Researcher: A lone phenylalanine stands out among the charged and polar residues on the helices of this site. The target is an archaeal helix-turn-helix transcriptional regulator, and the binder is a nanobody.

Target: MRTVRETQPLDNALMIIGKKFDLQIIDSINKNGDKARFNQIKKDIPSINPRILSMRLKELERNKVIEKHLILGTPVKTEYSLTKKATPLIDIIDKLKNWGKMIG

Starting binder: EVQLVESGGGLVQPGGSLRLSCAASGGTISYDVIGWFRQAPGKEREFVAAILVTRGETAYADSVKGRFTISADNSKNTAYLQMNSLKPEDTAVYYCAKIENGKPKDWGQGTLVTVSS

Modelled complex:
């Protein structure tokens, strides 16, 4: 008798991108040419407060969905881009937008 | 909350070298930008160098480029500033800070570097 290991792929995905604003953050970075600064993302998602945005960005980076880059300037700044792990999410987000148009 | 402690300052002759350390506690610096700043007597605190710890990307002020090297050791939760070819103009209290959204925060107490013959 073979032991069946239960696979829960949706649960795996939701653990990484299932928090409020996660998909909007990913969409914002993509819309900004895969180079978005904190204030650009905040502008795209006016309902998010800065503390929550900071927390979500750190978690998305920890889960290797986004990555941070250093930009030399006065002051020194960072910008965010999507990782290879996140690339398939662009199409998924587009499909969610299409569904959202149909129900809105 | 991350707490930063600078060390390694001292008195050195022009042309000499020093290595400063910025040891972090109370949290990891793995995903942070750590910056070094300095304040000479009677002057504003000025940017020296920064490192994005997880990726190793660095930035330098023009006045130190080629002479100073910033690095980090994630396993020791510490950033370093190697200062070579020191000049009297480098005399300052050196501070490290975490840089968030272009704003330095969580400043250390500073370490004094004096470059004098």
């Amino acid at each position: 008798m073979r032991t069946v290991r239960e696979t829960q792929p949706l649960d795996n995905a939701l653990m990484i991108i299932g928090k409020k604003f996660d998909l909007q953050i990913i969409d914002s970075i993509n819309k900004n040419g895969d180079k978005a600064r904190f204030n650009q993302i905040k502008k795209d998602i006016p309902s998010i407060n800065p503390r929550i945005l900071s927390m979500r960005l750190k978690e998305l980076e920890r889960n290797k969905v986004i990555e941070k880059h250093l930009i030399l300037g006065t002051p020194v700044k960072t910008e965010y881009s999507l990782t290879k792990k996140a690339t398939p999410l662009i199409d998924i987000i587009d499909k969610l937008k299409n569904w959202g148009k149909m129900i809105g | 909350e991350v707490q930063l402690v600078e060390s390694g300052g001292g008195l050195v002759q022009p042309g000499g070298s020093l290595r400063l350390s910025c040891a972090a506690s109370g949290g990891t610096i793995s995903y942070d930008v750590i910056g070094w700043f300095r304040q000479a007597p009677g002057k504003e605190r000025e940017f020296v160098a920064a490192i994005l710890v997880t990726r190793g990307e660095t930035a330098y002020a023009d006045s130190v480029k080629g002479r100073f090297t910033i690095s980090a050791d994630n396993s020791k939760n510490t950033a370093y500033l190697q200062m070579n070819s020191l000049k009297p103009e480098d005399t300052a209290v050196y501070y490290c800070a975490k840089i968030e959204n272009g704003k330095p925060k969580d400043w250390g107490q500073g370490t004094l570097v004096t470059v004098s013959s």

How do they meet?

Modeller: All structures and outcomes here are computed, not measured. Numbering runs sequentially along each chain, with no antibody scheme. The binder's CDR1 reaches the helix bearing the target's Lys58, Glu61 and Arg62. CDR2 lies along the target's strand from Lys68 to Leu72, and CDR3 meets that phenylalanine, Phe38. This design is our first reference, and each trial is judged against the best design so far.

Researcher: What happens with A50S and R55G in CDR2?

Modeller: The pair is predicted to bind far worse. The binder's Ala50 only grazes the target, but Arg55 forms a salt bridge with the target's Glu67 and a hydrogen bond to its His69. Glycine can make neither side-chain contact. The variant has no reliable pose, however, and the blame cannot be divided.

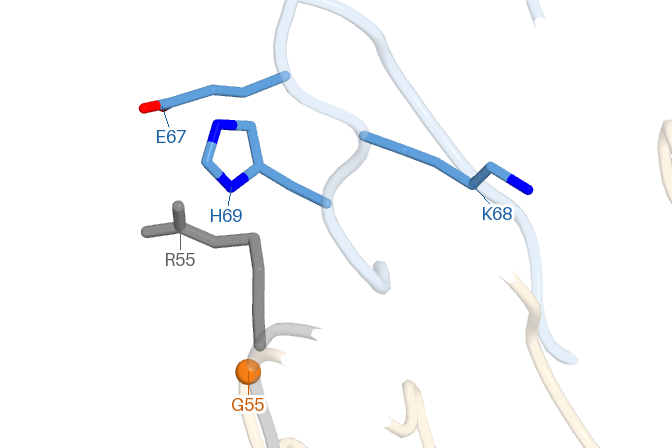
R55G beside the target's Glu67, Lys68 and His69, with the old side chain gray, the new one orange and target residues blue. Dashes in these pictures mark polar contacts in a single prediction; some don't hold up in repeat predictions, and the text doesn't count them.

Researcher: And N101G alone, in CDR3?

Modeller: That is expected to hurt. The binder's Asn101 rests against the target's Phe38, and glycine has no side chain to put there. That loss may matter in this version of the loop, though the new placement is uncertain.

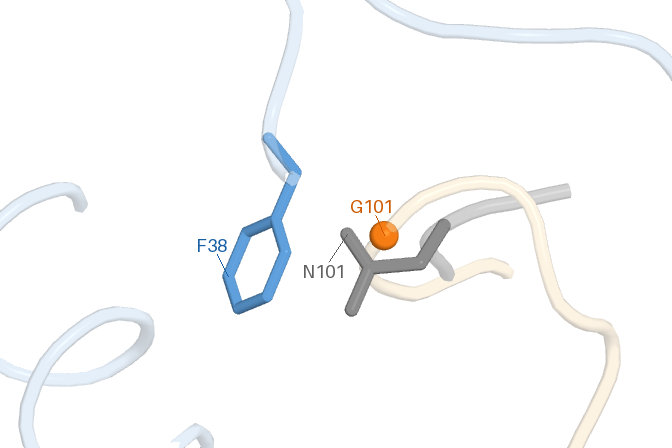
N101G near the target's Phe38.

Researcher: How about Y31H in CDR1, with L52W and T54Y in CDR2?

Modeller: Binding is predicted to be far worse. In the reference, the binder's Tyr31 lies against the target's Glu61 and Arg62, its Leu52 meets the target's Lys68 and His69, and its Thr54 hardly makes contact. The bulky new rings in CDR2 might crowd the surface, but no dependable pose confirms it.

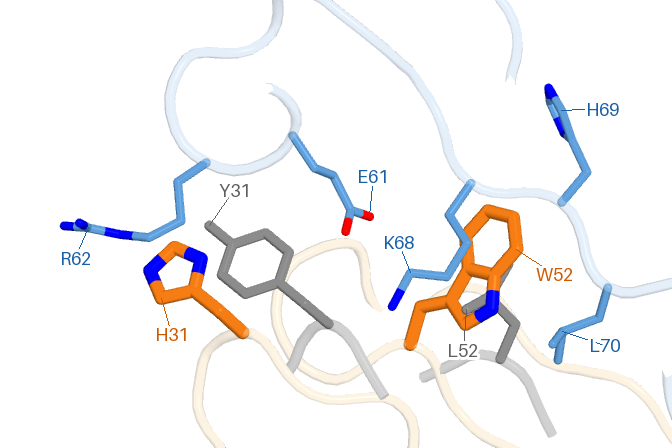
L52W and Y31H with the target's Glu61, Arg62, Lys68, His69 and Leu70.

Researcher: What of L52D, T58G and N101A?

Modeller: Together they are expected to hurt, and the binder's position becomes unclear. Aspartate puts a charge where the binder's Leu52 offers nonpolar packing, and alanine shortens the side chain facing the target's Phe38. The binder's Thr58 has little contact to lose.

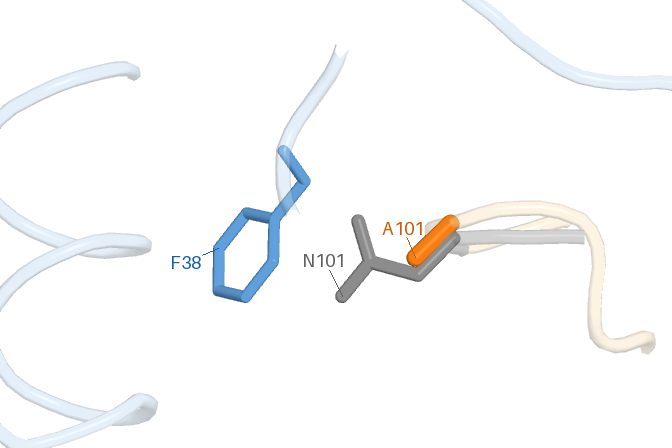
N101A near the target's Phe38, with the variant laid onto the reference pose.

Researcher: Suppose the replacements are L52R, E57S and N101E.

Modeller: That variant is predicted to bind far worse, with no trustworthy pose. The binder's Glu57 hydrogen-bonds to the target's His69 and Leu70 backbone, which serine may be too short to reach. Arginine also brings positive charge near the target's Lys68, and glutamate brings negative charge near its Phe38. Any of these could contribute.

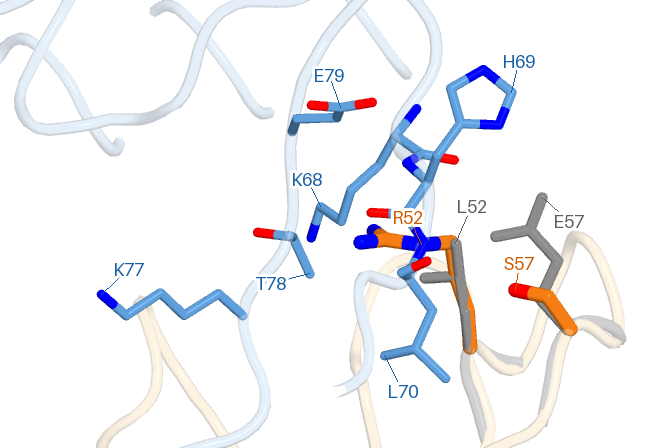
L52R and E57S laid onto the reference pose, with the target's Lys68 to Leu70 and Lys77 to Glu79.

Researcher: What does G102E do in CDR3?

Modeller: It is expected to help, and becomes the reference. Glycine merely brushes the target. Glutamate forms a salt bridge with the target's Arg37, lies against its Lys77 and hydrogen-bonds to its Thr78 backbone. A long acidic side chain seems to suit this basic patch, even though the binder's Ala59 loses contact with the target's Leu72.

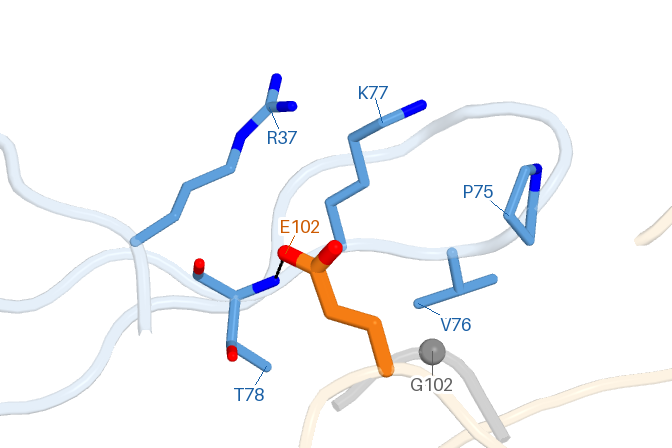
G102E with the target's Arg37 and Pro75 to Thr78.

Researcher: Next come T54S, E57Q and the reversion E102G.

Modeller: Predicted binding is about the same, so the reference stays. The binder's Ser54 gains a hydrogen bond to the target's Glu61. Its Gln57 keeps the bond to the target's Leu70 backbone but lets go of His69, as does the binder's Arg55. The contacts of the binder's Glu102 disappear, along with the salt bridge from its Glu100 to the target's Lys58. Gains and losses may offset each other.

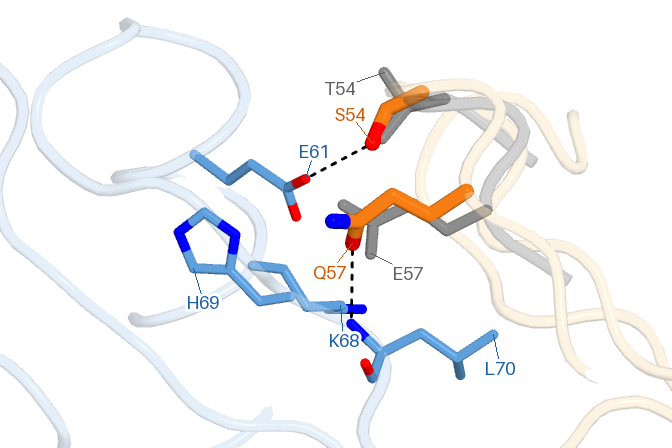
E57Q and T54S with the target's Glu61, Lys68, His69 and Leu70.

Researcher: And I51M with E57D and E100D?

Modeller: These are expected to hurt. The binder's Ile51 is marginal to the interface, but its Glu57 bonds to the target's strand and its Glu100 to the target's Ser54 and Lys58. Aspartate keeps the charge with less reach, a plausible cost, although the pose is too uncertain to tell.

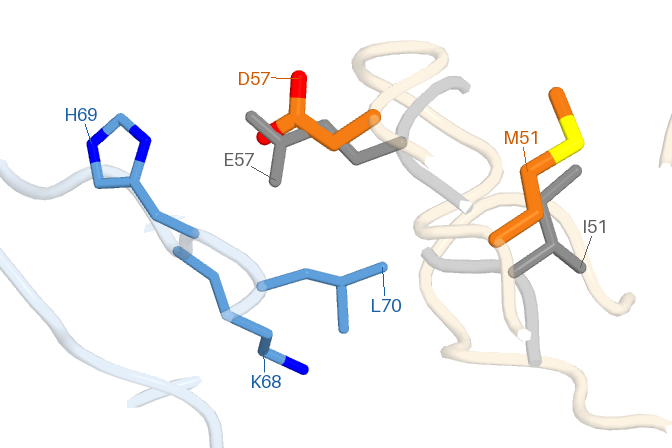
E57D and I51M beside the target's Lys68, His69 and Leu70.

Researcher: How do T58G and E100P fare?

Modeller: They are predicted to bind worse. Binder position 58 stays peripheral, while proline gives up Glu100's hydrogen bond to the target's Ser54 and salt bridge to its Lys58. The binder's Arg55 and Glu57 also lose hydrogen bonds to the target's His69, so the effect may spread beyond CDR3.

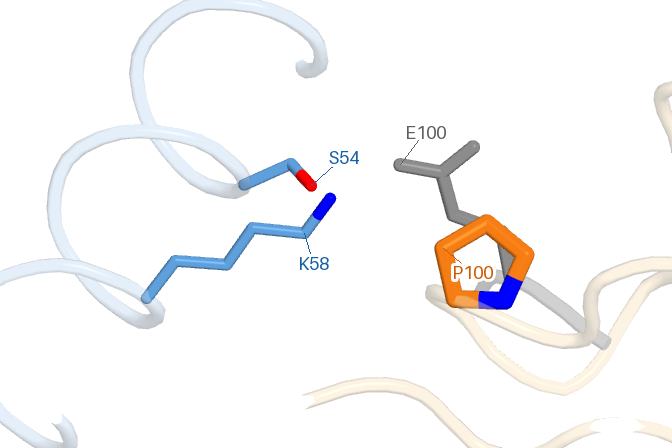
E100P near the target's Ser54 and Lys58.

Researcher: What about D32E in CDR1 together with N101G?

Modeller: This pair is expected to help, and both enter the reference. The binder's Glu32 keeps aspartate's salt bridge to the target's Lys58. Its Gly101 trades contact with the target's Phe38 for a backbone-to-backbone hydrogen bond with Thr78. The binder's Glu102 moves from the target's Arg37 toward Pro75, and its Arg55 loosens from the target's His69. Since N101G alone was unfavorable, glycine's flexibility may pay only alongside the binder's Glu32 or Glu102.

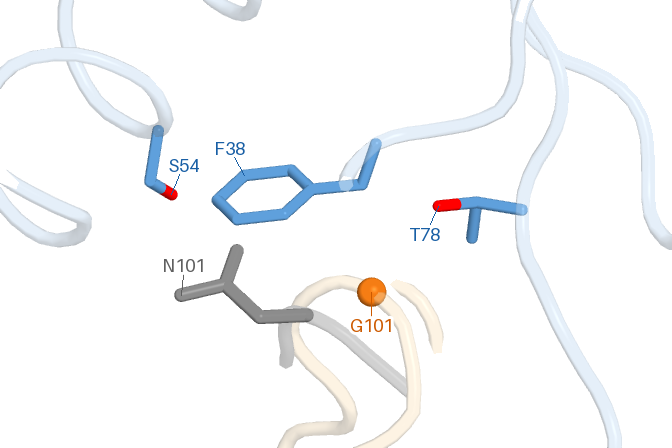
N101G with the target's Phe38, Ser54 and Thr78.

Researcher: Now V33L in CDR1 and E100T in CDR3?

Modeller: Worse binding is predicted. Leucine keeps valine's contact with the target's Leu70 and extends to its Thr78. Threonine makes little contact, but the same is true of the binder's Glu100 in this reference. The binder's Gly101 loses its backbone bond and its Glu102 leaves the target's Pro75, so a shift in CDR3 may be the cost.

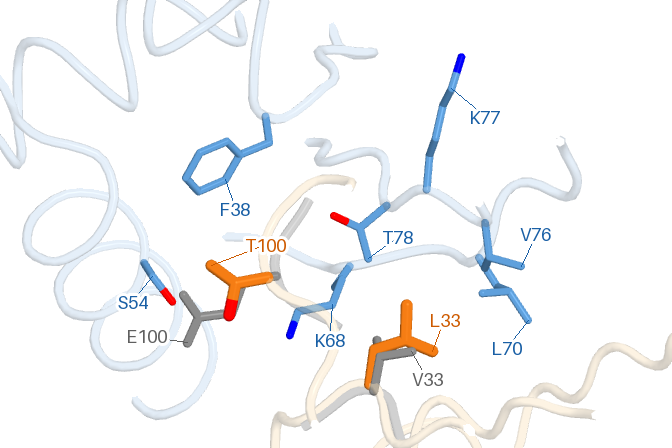
V33L and E100T with the target's Phe38, Ser54, Lys68, Leu70 and Val76 to Thr78.

Researcher: Take V33G, I51V and R55D.

Modeller: They are expected to hurt badly, and no convincing pose emerges. Glycine removes the binder side chain covering the target's Leu70. The binder's Ile51 and Arg55 make only glancing contact here, though aspartate could be repelled by the target's Glu67.

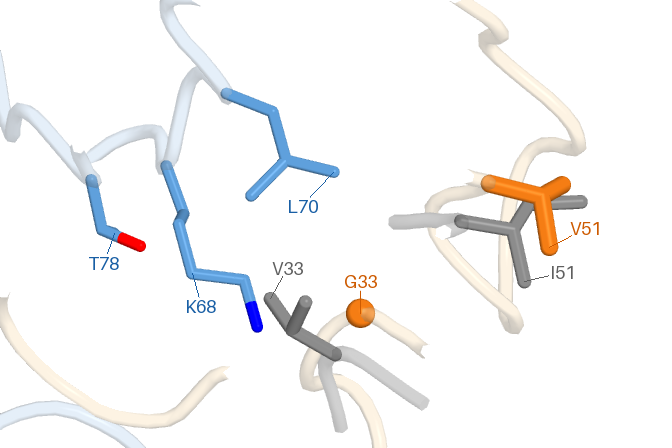
V33G and I51V with the target's Lys68, Leu70 and Thr78.

Researcher: What does E57W do by itself?

Modeller: It is predicted to bind worse. Tryptophan leans on the target's His69 but gives up glutamate's hydrogen bond to the Leu70 backbone, and the binder's Leu52 also loses the target's Leu70. New packing appears elsewhere, but apparently does not replace that polar anchor.

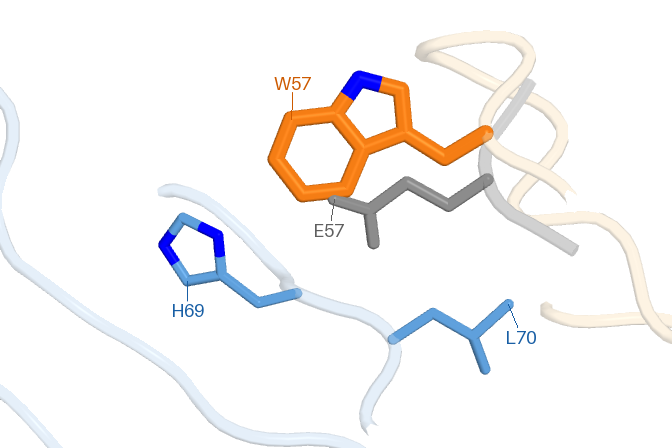
E57W beside the target's His69 and Leu70.

Researcher: And T58I and A59S in CDR2, with E102L?

Modeller: That set is expected to hurt a great deal. The binder's Glu102 hydrogen-bonds to the target's Asn39, which a leucine side chain cannot do. Serine adds polarity where the binder's Ala59 meets the target's Leu72, while its Thr58 is peripheral. Without a credible pose, these remain possible causes only.

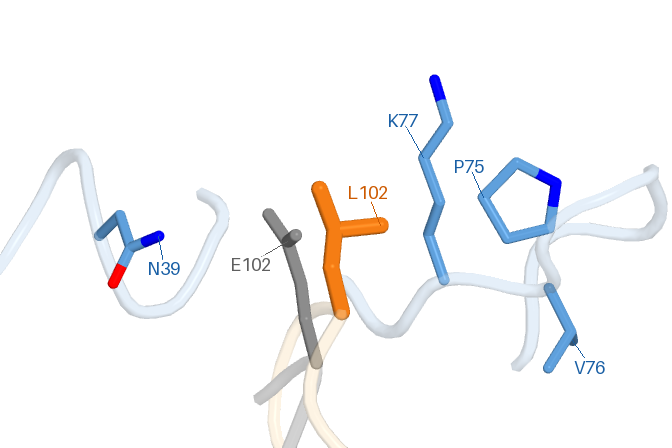
E102L with the target's Asn39, Pro75, Val76 and Lys77.

Researcher: How about Y31F, V33I and L52Q?

Modeller: The prediction is far worse binding, with the pose unresolved. The binder loses Tyr31's hydroxyl near the target's Glu61 and Arg62, gains bulk against its Leu70, and turns polar where Leu52 meets the target's Lys68 and Leu70. The old contacts do not explain so large a drop from such modest changes.

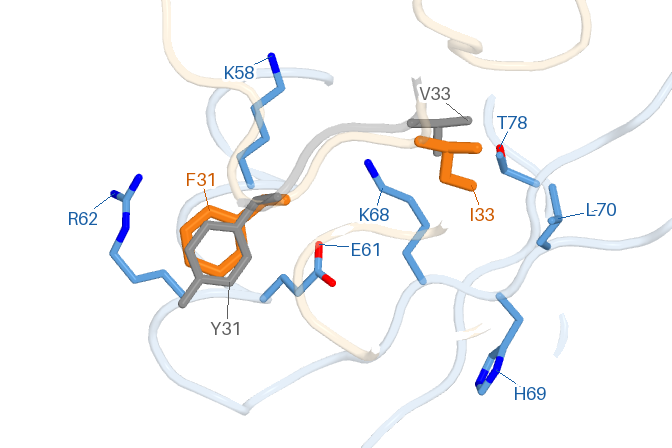
Y31F and V33I with the target's Lys58, Glu61, Arg62, Lys68 to Leu70 and Thr78.

Researcher: What happens with Y31K alone?

Modeller: It is expected to hurt severely. The backbone hydrogen bond to the target's Lys68 survives, but the packing against its Glu61 and Arg62 is gone. The binder's Glu102 regains the target's Arg37, to no net benefit. This suggests that tyrosine's side chain matters, presumably as a broad surface for those long helix residues.

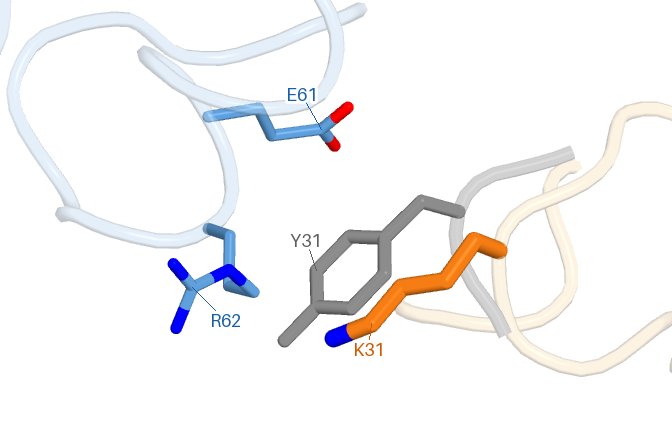
Y31K near the target's Glu61 and Arg62.

Researcher: And V33L with T54S and R55N?

Modeller: This variant is predicted to bind better and becomes the reference. The binder's Leu33 spans the target's Leu70 and Thr78. Its Ser54 hydrogen-bonds to the target's Glu61, which threonine only grazed, and its Asn55 replaces a loosely engaged arginine with a bond to the target's Lys68 backbone. The binder's Glu102 recovers its salt bridge, though Gly101 loses its backbone bond. V33L and T54S each appeared earlier without a net gain, so the credit belongs to the combination.

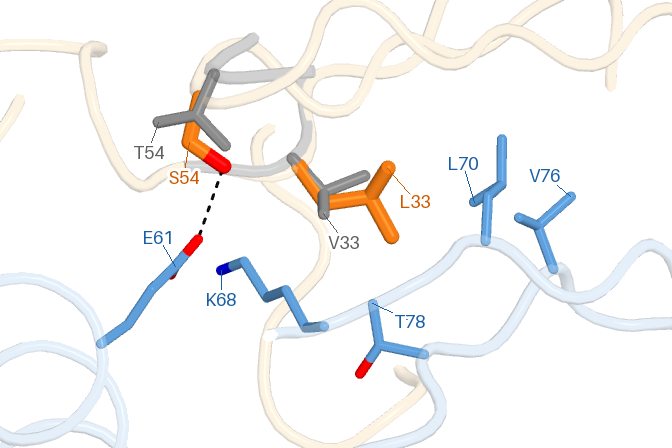
V33L and T54S with the target's Glu61, Lys68, Leu70, Val76 and Thr78.

Researcher: What about E57D on its own?

Modeller: It is expected to hurt. Aspartate touches the target's Leu70 but loses glutamate's hydrogen bonds to His69 and the Leu70 backbone. With the charge unchanged, reach is the likely difference.

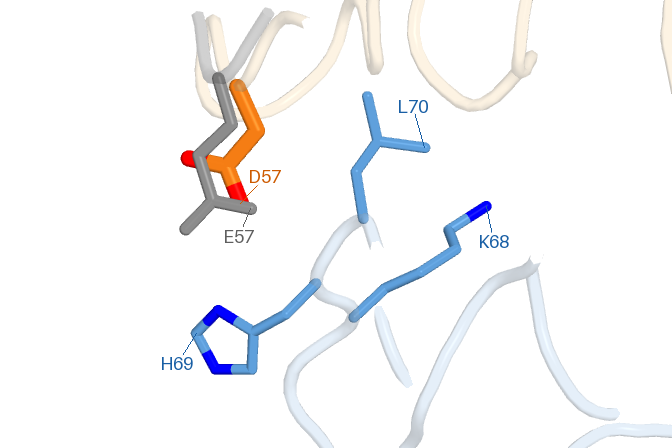
E57D beside the target's Lys68, His69 and Leu70.

Researcher: Which design comes out best overall?

Modeller: The one carrying D32E, V33L, T54S, R55N, N101G and G102E. It is predicted to bind far better than the start, with moderate confidence in the modelled interface.

Final binder: EVQLVESGGGLVQPGGSLRLSCAASGGTISYELIGWFRQAPGKEREFVAAILVSNGETAYADSVKGRFTISADNSKNTAYLQMNSLKPEDTAVYYCAKIEGEKPKDWGQGTLVTVSS

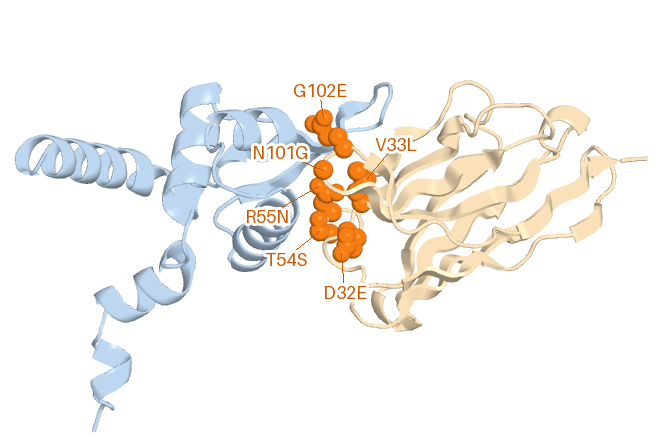
The final complex, with the target pale blue, the binder pale orange and side chains that differ from the start as orange spheres.

Researcher: So what does this target want from a binder?

Modeller: Single replacements give the clearest evidence. The predictions favor tyrosine at binder position 31 against the target's helix, glutamate at 57 to reach its His69 and Leu70 backbone, and glutamate at 102 among its Arg37, Asn39 and Lys77.

Combined replacements suggest the rest. The target's Leu70 appears to suit nonpolar cover from the binder's Leu33, Leu52 and Ala59, and its Lys58 pairs with the binder's Glu32 and Glu100. Small polar side chains at binder positions 54 and 55 bond to the target's Glu61 and Lys68 backbone, while glycine at 101 is favored only in context.

The predictions argue against lysine at binder position 31 and a shorter or bulky aromatic side chain at 57. Less firmly, they discourage stripping the side chain from 33 or replacing Leu52 or Glu100.